# Substitutions in a nanobody against a Blastococcus YCII-related protein

The target is a YCII-related domain-containing protein from an unclassified Blastococcus.

Target sequence, possibly one domain of the protein: MAHYAVIWQYTEDQQVLNDAKAAHGVYLRELVSRGKIREAGPWQDGSGALLIFDVGDETELKALLEEDPYTSQGVVRQEQIFPWKVVIGPLAP

Starting nanobody, numbered sequentially rather than by an antibody scheme: DVQLQASGGGSVQAGGSLRLSCVASQNVLLFSVMGWYRQVPGSQRERVALIGRRVIDYAGSVEGRFTISRDNAKNSIYLQMNNLKPEDSAVYYCRAFRGEVYWGQGTQVTVSS

In silico complex, binder last:
């Protein structure tokens, strides 16, 4: 019941990215179907991504991030997590 | 320690069917994603089919002919391969994701004209 903004910077190794991409997509679609991710997508230049989570707390968030194939395969070079309050927009209470 | 055992490969004529099995040493629901990849000598492994808890993904070249499924009681995933073509000939590998990436040993599929 808390929102988190997660910002990723990806590896520059395109082979690593391409090898993990489909499994990552399956995982994210699973999380969306469970209401855990509200939005997710890469930057337009493909260098990283923004993911918006709706989870119970940061402990749950970190567990979900650890299970992502991108984490398993070393795609994520840098990860920033921001607790986030939704004030305006379709996600606002 | 996670172990994956793939089996069910063999030789068939074009148009035939095979069913691959992958048995995990742990509950298959503990993996975020599992699936099948294949490799022809001299090429990189390519995705064939992936399964999460409910989401399924197929490579375009096998869509409509292959079906991935899971049996939780047997800690297994399966790949039912129908209407096989010579270009489906490859070594097929089971793969799983949970904190780390795990591969099974390959099983050879050979489809003759």
């Amino acid at each position: 019941m808390a929102h988190y903004a997660v910002i990723w910077q990806y590896t520059e190794d395109q082979q690593v990215l391409n090898d993990a991409k489909a499994a990552h997509g399956v995982y994210l679609r699973e999380l969306v179907s469970r209401g855990k991710i509200r939005e997710a997508g890469p930057w337009q230049d493909g260098s990283g991504a923004l993911l918006i989570f709706d989870v119970g707390d940061e402990t749950e968030l970190k567990a979900l991030l650890e299970e992502d194939p991108y984490t398993s395969q070393g795609v994520v070079r840098q990860e920033q997590i921001f607790p986030w309050k939704v004030v305006i927009g379709p996600l606002a209470p | 320690d996670v172990q994956l055992q793939a089996s069910g490969g063999g030789s068939v004529q074009a148009g035939g069917s095979l069913r691959l099995s992958c048995v995990a040493s742990q509950n298959v629901l503990l993996f975020s994603v599992m699936g099948w990849y294949r490799q022809v000598p001299g090429s990189q492994r390519e995705r064939v089919a992936l399964i999460g808890r409910r989401v399924i993904d197929y490579a375009g070249s096998v869509e409509g002919r292959f079906t991935i499924s899971r049996d939780n009681a047997k800690n297994s995933i399966y790949l039912q391969m129908n209407n096989l073509k010579p270009e489906d000939s490859a070594v097929y590998y089971c793969r799983a994701f949970r904190g780390e990436v795990y591969w099974g040993q390959g099983t050879q599929v050979t489809v003759s004209s």

Every structure and outcome here is computed, and none comes from a measurement.

Round 1. The predicted result of V101N is a setback against the starting design. In the binder's CDR3, Val101 rests against target Ser72 and Gln73. Asparagine keeps the Gln73 contact and adds a hydrogen bond to it, but lets go of Ser72. A polar amide may pay more to shed its water here than the new bond returns.

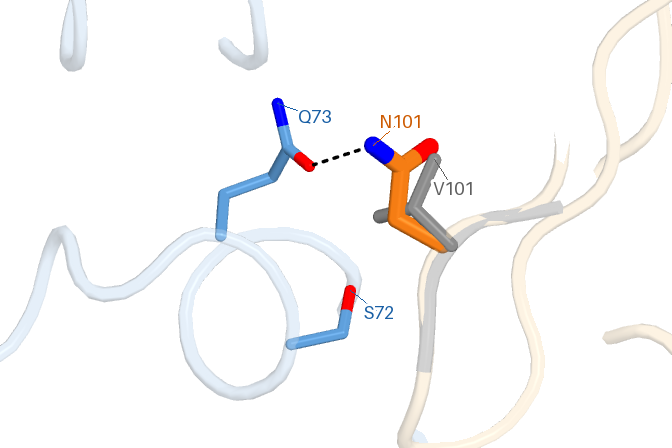
V101N beside target Ser72 and Gln73, with the old side chain gray, the new one orange and target residues blue. These views use one predicted model apiece and draw its polar contacts as dashes; the description keeps to bonds found in a majority of the models.

Round 2. Relative to the incumbent, still the starting design, S32L with R98Y is predicted to bind worse. Ser32 in CDR1 sits against target Tyr27 and Glu67 and hydrogen-bonds to the Glu67 backbone, while Arg98 in CDR3 has no consistent partner. The variant cannot be placed reliably on the target. I suspect the leucine, which is bulkier than serine and lacks its hydroxyl, but the two substitutions are not separated.

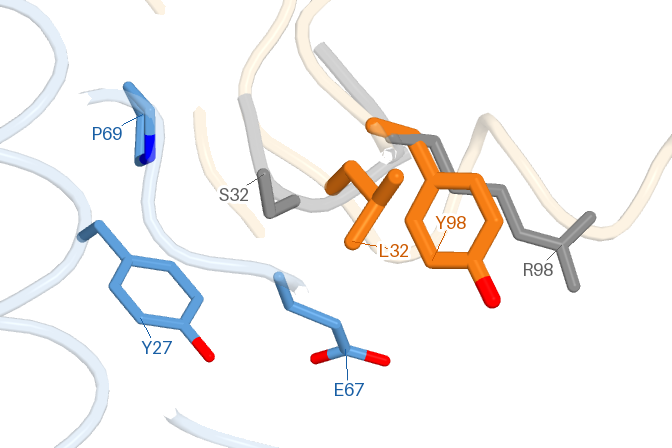
S32L and R98Y, with target Tyr27, Glu67 and Pro69.

Round 3. The model says S32N with R54N weakens the interface. Asn32 still meets target Tyr27 and hydrogen-bonds to Glu67, but loses serine's packing on that glutamate and the bond to its backbone. In CDR2, position 54 holds target Glu30 through its own main chain, and asparagine preserves this. The contacts point toward a poorer fit at 32, although CDR3 also loses some packing on target Ser72 and Gln73, and R54N may contribute.

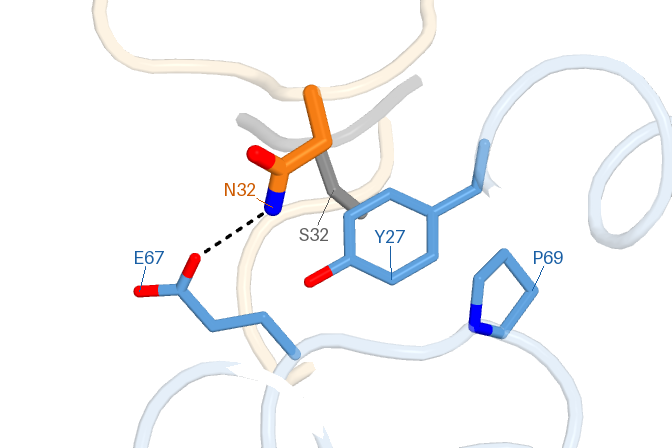
S32N, with target Tyr27, Glu67 and Pro69.

Round 4. With R95H and G99D, both in CDR3, the binder is expected to be looser than the incumbent. Arg95 forms a salt bridge with target Asp19 and a hydrogen bond with Gln73, while Gly99 grazes target Glu66, Glu67 and Ser72. No dependable pose emerges for the variant. An aspartate beside those glutamates could be repelled, and histidine lacks arginine's reach, so either substitution might be responsible.

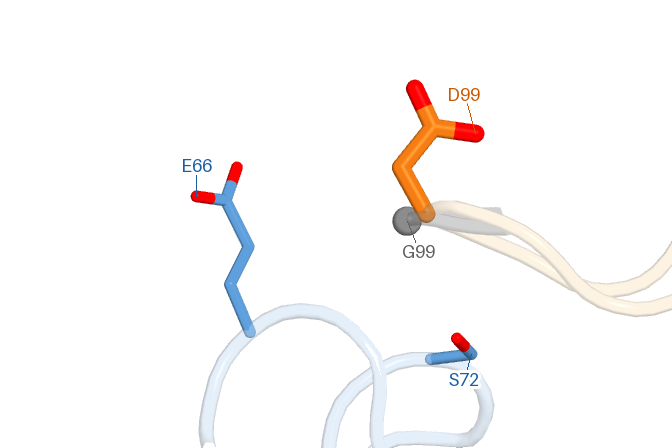
G99D laid onto the earlier design's pose, with target Glu66 and Ser72.

Round 5. Following I51M and G52A in CDR2, predicted binding is greatly enhanced, and this variant becomes the incumbent. Met51 only brushes target Val26, as isoleucine did. Ala52 now packs against target Glu30, which glycine hardly reached. Next door, binder Arg53 gives up a backbone hydrogen bond to Glu30 but is no longer close to the like charge of target Arg34. The added methyl may fill a small gap and stiffen the loop, though the gain belongs to the pair.

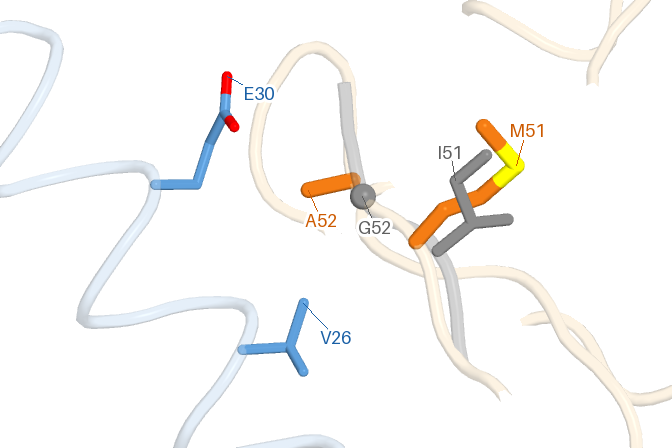
G52A and I51M, with target Val26 and Glu30.

Round 6. A look at E100K shows essentially no movement in predicted binding, so Glu100 stays. This CDR3 residue only skims target Ser72, whether it is glutamate or lysine. Tolerance of a full charge reversal suggests that the side chain mostly faces solvent.

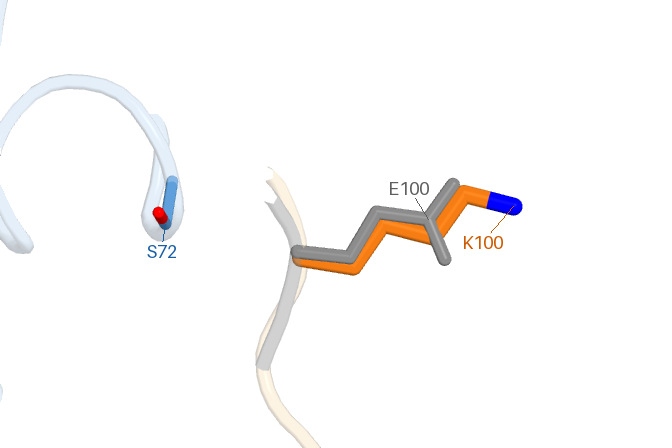
E100K, with target Ser72.

Round 7. For D57N, the prediction is a large setback. Asp57 in CDR2 lies against target Val26 and forms a salt bridge with Arg29. Asparagine, nearly the same shape but neutral, keeps the packing and loses the bridge. Farther away, binder Val33 loses target Ala23, and binder Arg95 loses a bond the incumbent makes to the backbone of target Asp19. So conservative a substitution argues that the negative charge itself helps seat the binder.

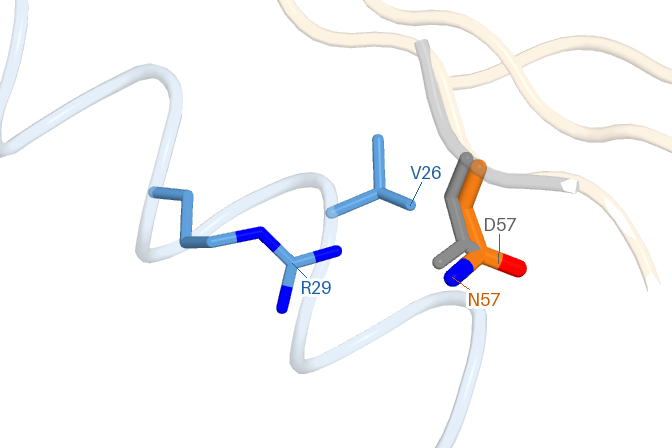
D57N, with target Val26 and Arg29.

Round 8. Compared with the incumbent, V101A is predicted to bind about the same, and it is not kept. Alanine retains target Gln73 and loses Ser72. Elsewhere, binder Gln44 gains a hydrogen bond to target Gln15, while binder Arg95 loses its salt bridge with target Asp19. The Ser72 contact looks dispensable, which makes polarity the likelier trouble with asparagine in round 1.

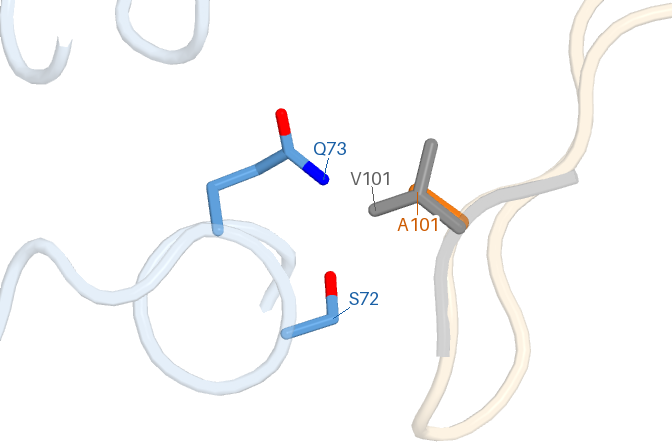
V101A, with target Ser72 and Gln73.

Round 9. According to the model, R95N with R98K leaves the interface about as strong as before, and the incumbent stands. Asn95 makes no lasting contact, giving up all of arginine's bonds to target Asp19 and Gln73. Lys98, like arginine, merely grazes target Glu67. Binder Arg53 regains its backbone bond to target Glu30, which may compensate, but Arg95 seems to matter less than its contacts imply. That shifts suspicion in round 4 toward G99D.

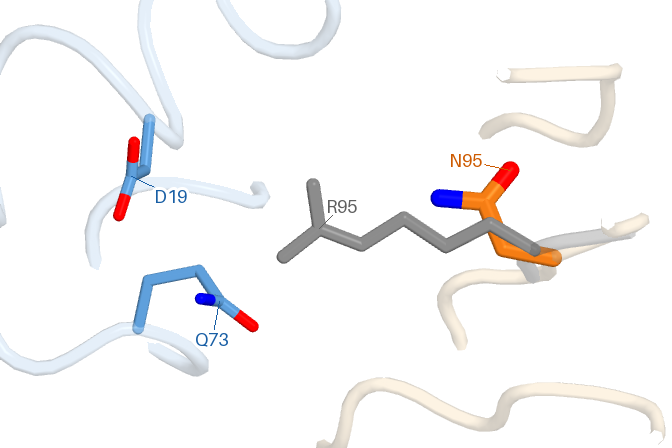
R95N, with target Asp19 and Gln73.

Round 10. M51I with V101L gives a binder that is modelled as looser than the incumbent. Restoring isoleucine leaves the marginal contact with target Val26 unchanged, and Leu101 touches target Gln73 but not Ser72. Binder Arg53 is again near target Arg34, and binder Arg95 loses its bond to the backbone of target Asp19. Met51 may therefore help by positioning CDR2, although the larger leucine could also account for the loss.

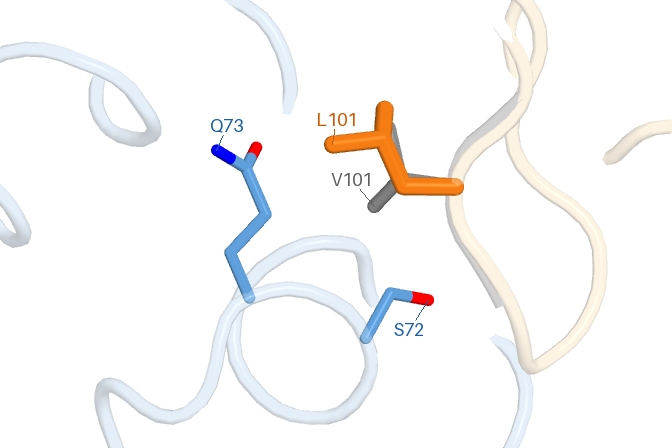
V101L, with target Ser72 and Gln73.

Round 11. After A52L and V55G in CDR2, computed binding is sharply reduced. In the incumbent, Ala52 meets target Glu30, while Val55 lies across Val26, Arg29 and Glu30 of the target helix and bonds to Glu30 through its backbone. The variant has no trustworthy pose. Leucine may overfill the space at 52, and glycine removes the side chain at 55 while freeing the main chain; either could unseat the loop.

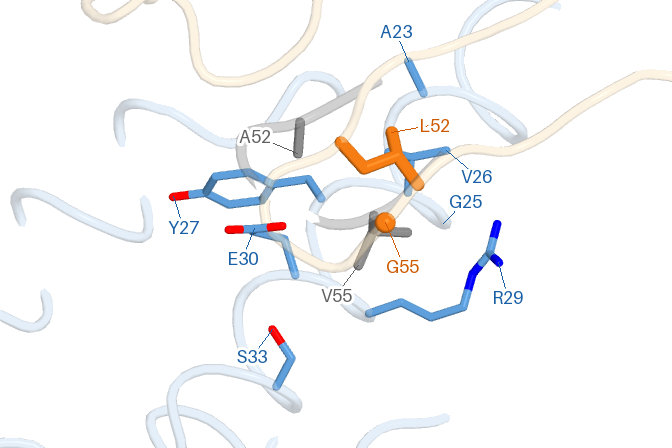
V55G and A52L laid onto the earlier design's pose, with target residues including Val26, Arg29 and Glu30.

Round 12. R53D deserves a look because it is predicted to impair binding severely. Arg53 in CDR2 makes only glancing contact with target Glu30, yet the aspartate variant finds no convincing placement. The contacts alone do not explain so large an effect. One might expect an acid to suit target Arg34, but it could instead repel Glu30, the residue that the CDR2 backbone grips.

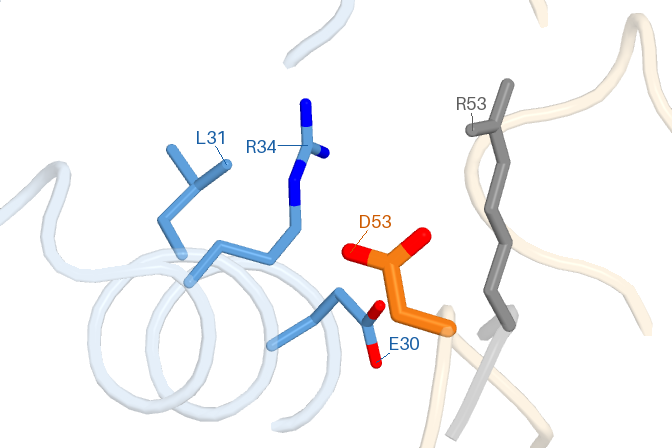
R53D laid onto the earlier design's pose, with target Glu30, Leu31 and Arg34.

Round 13. The computed verdict on M51Y is a large setback. Met51 scarcely reaches target Val26, and the tyrosine variant cannot be positioned with confidence, so direct contacts tell us little. This position commonly points into a nanobody's core. A rigid aromatic ring there may distort the base of CDR2, where methionine and isoleucine both fit.

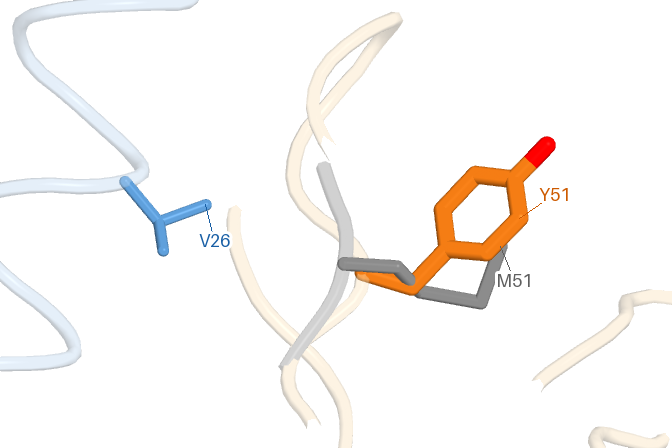
M51Y laid onto the earlier design's pose, with target Val26.

Round 14. Against the incumbent, S32G is expected to bind far worse. Glycine removes the CDR1 side chain that nestles against target Tyr27 and Glu67 and bonds to the Glu67 backbone, and the binding pose becomes uncertain. This time position 32 changes alone. Taken with rounds 2 and 3, it suggests that the site needs both serine's small size and its hydroxyl.

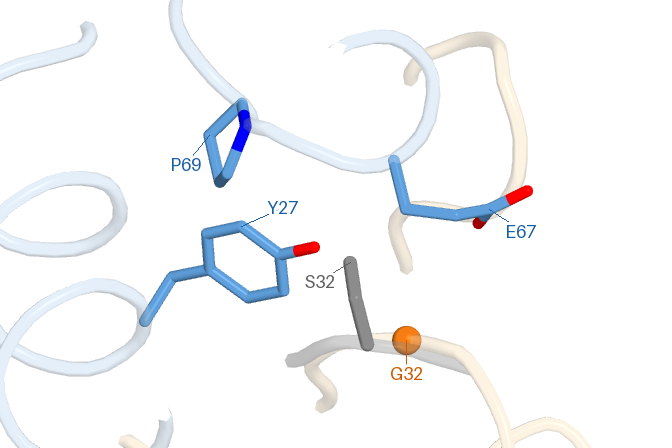
S32G laid onto the earlier design's pose, with target Tyr27, Glu67 and Pro69.

Round 15. The model says F97Y strengthens the interface, and the substitution joins the incumbent. In CDR3, tyrosine keeps phenylalanine's packing on target Ala23, Pro69 and Gln73, extends it to Ser72, and adds a hydrogen bond to Gln73. Binder Gly99 gains a backbone bond to target Glu67, while binder Arg95 loses its bond to the backbone of target Asp19. The likely advantage is that the hydroxyl finds a polar partner without costing the ring its seat.

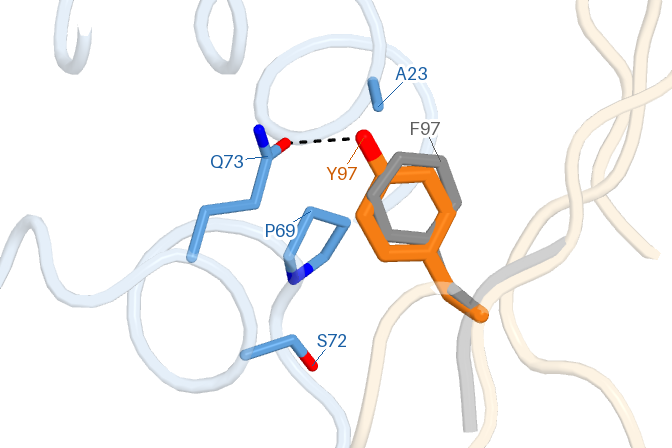
F97Y, with target Ala23, Pro69, Ser72 and Gln73.

Round 16. With V33A and V55I, the binder is predicted to be far looser than the incumbent, and neither substitution is kept. Val33 in CDR1 covers target Ala23, Val26 and Tyr27, and Val55 in CDR2 covers target Val26, Arg29 and Glu30. The variant yields no reliable pose. Alanine may leave a hollow and isoleucine may crowd the helix, but their effects cannot be told apart.

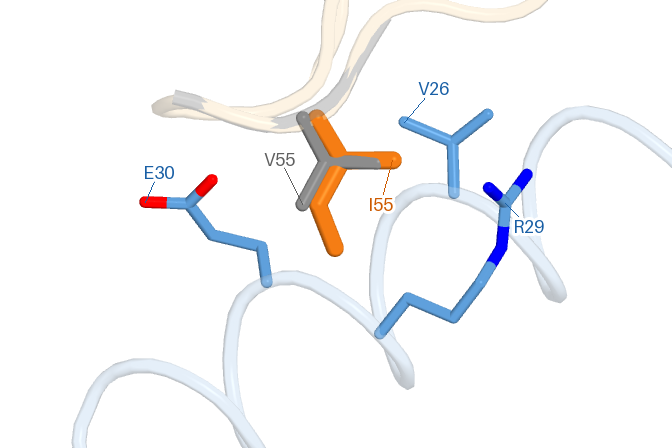
V55I laid onto the earlier design's pose, with target Val26, Arg29 and Glu30.

The best design overall is that of round 15, carrying I51M, G52A and F97Y. Its interface is modelled with confidence, and it is predicted to bind far better than the starting nanobody.

Final sequence: DVQLQASGGGSVQAGGSLRLSCVASQNVLLFSVMGWYRQVPGSQRERVALMARRVIDYAGSVEGRFTISRDNAKNSIYLQMNNLKPEDSAVYYCRAYRGEVYWGQGTQVTVSS

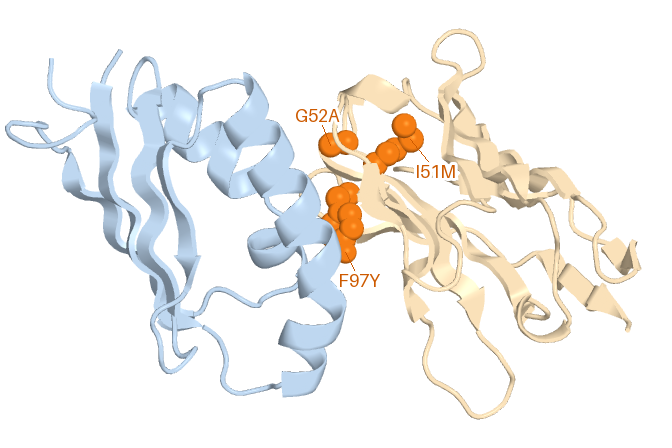
The final complex, with the target pale blue, the binder pale orange and the side chains changed by I51M, G52A and F97Y as orange spheres.

The predictions favor a binder that covers the target's helical face at Ala22, Ala23, Val26 and Tyr27 with aliphatic side chains, here Val33, Leu50 and Val55, and borders that patch with well-placed polar groups. The clearest needs are a serine at binder position 32 for the backbone of target Glu67 and a negative charge at 57 for target Arg29. CDR2 does best with Met51 and Ala52 together, while the main chain at 54 and 55 holds target Glu30. In CDR3, tyrosine at 97 supplies both a ring for target Ala23 and Pro69 and a hydrogen bond to Gln73.

The rest of CDR3 appears more forgiving, accepting lysine at 100, alanine at 101, or Asn95 paired with Lys98. In the binder, the predictions argue against glycine at 32, a bulky aromatic at 51, an acid at 53, and asparagine at 57 or 101. On the weaker evidence of paired substitutions, they also discourage an acid at 99, a larger side chain at 32 or 52, and resizing the valines at 33 and 55.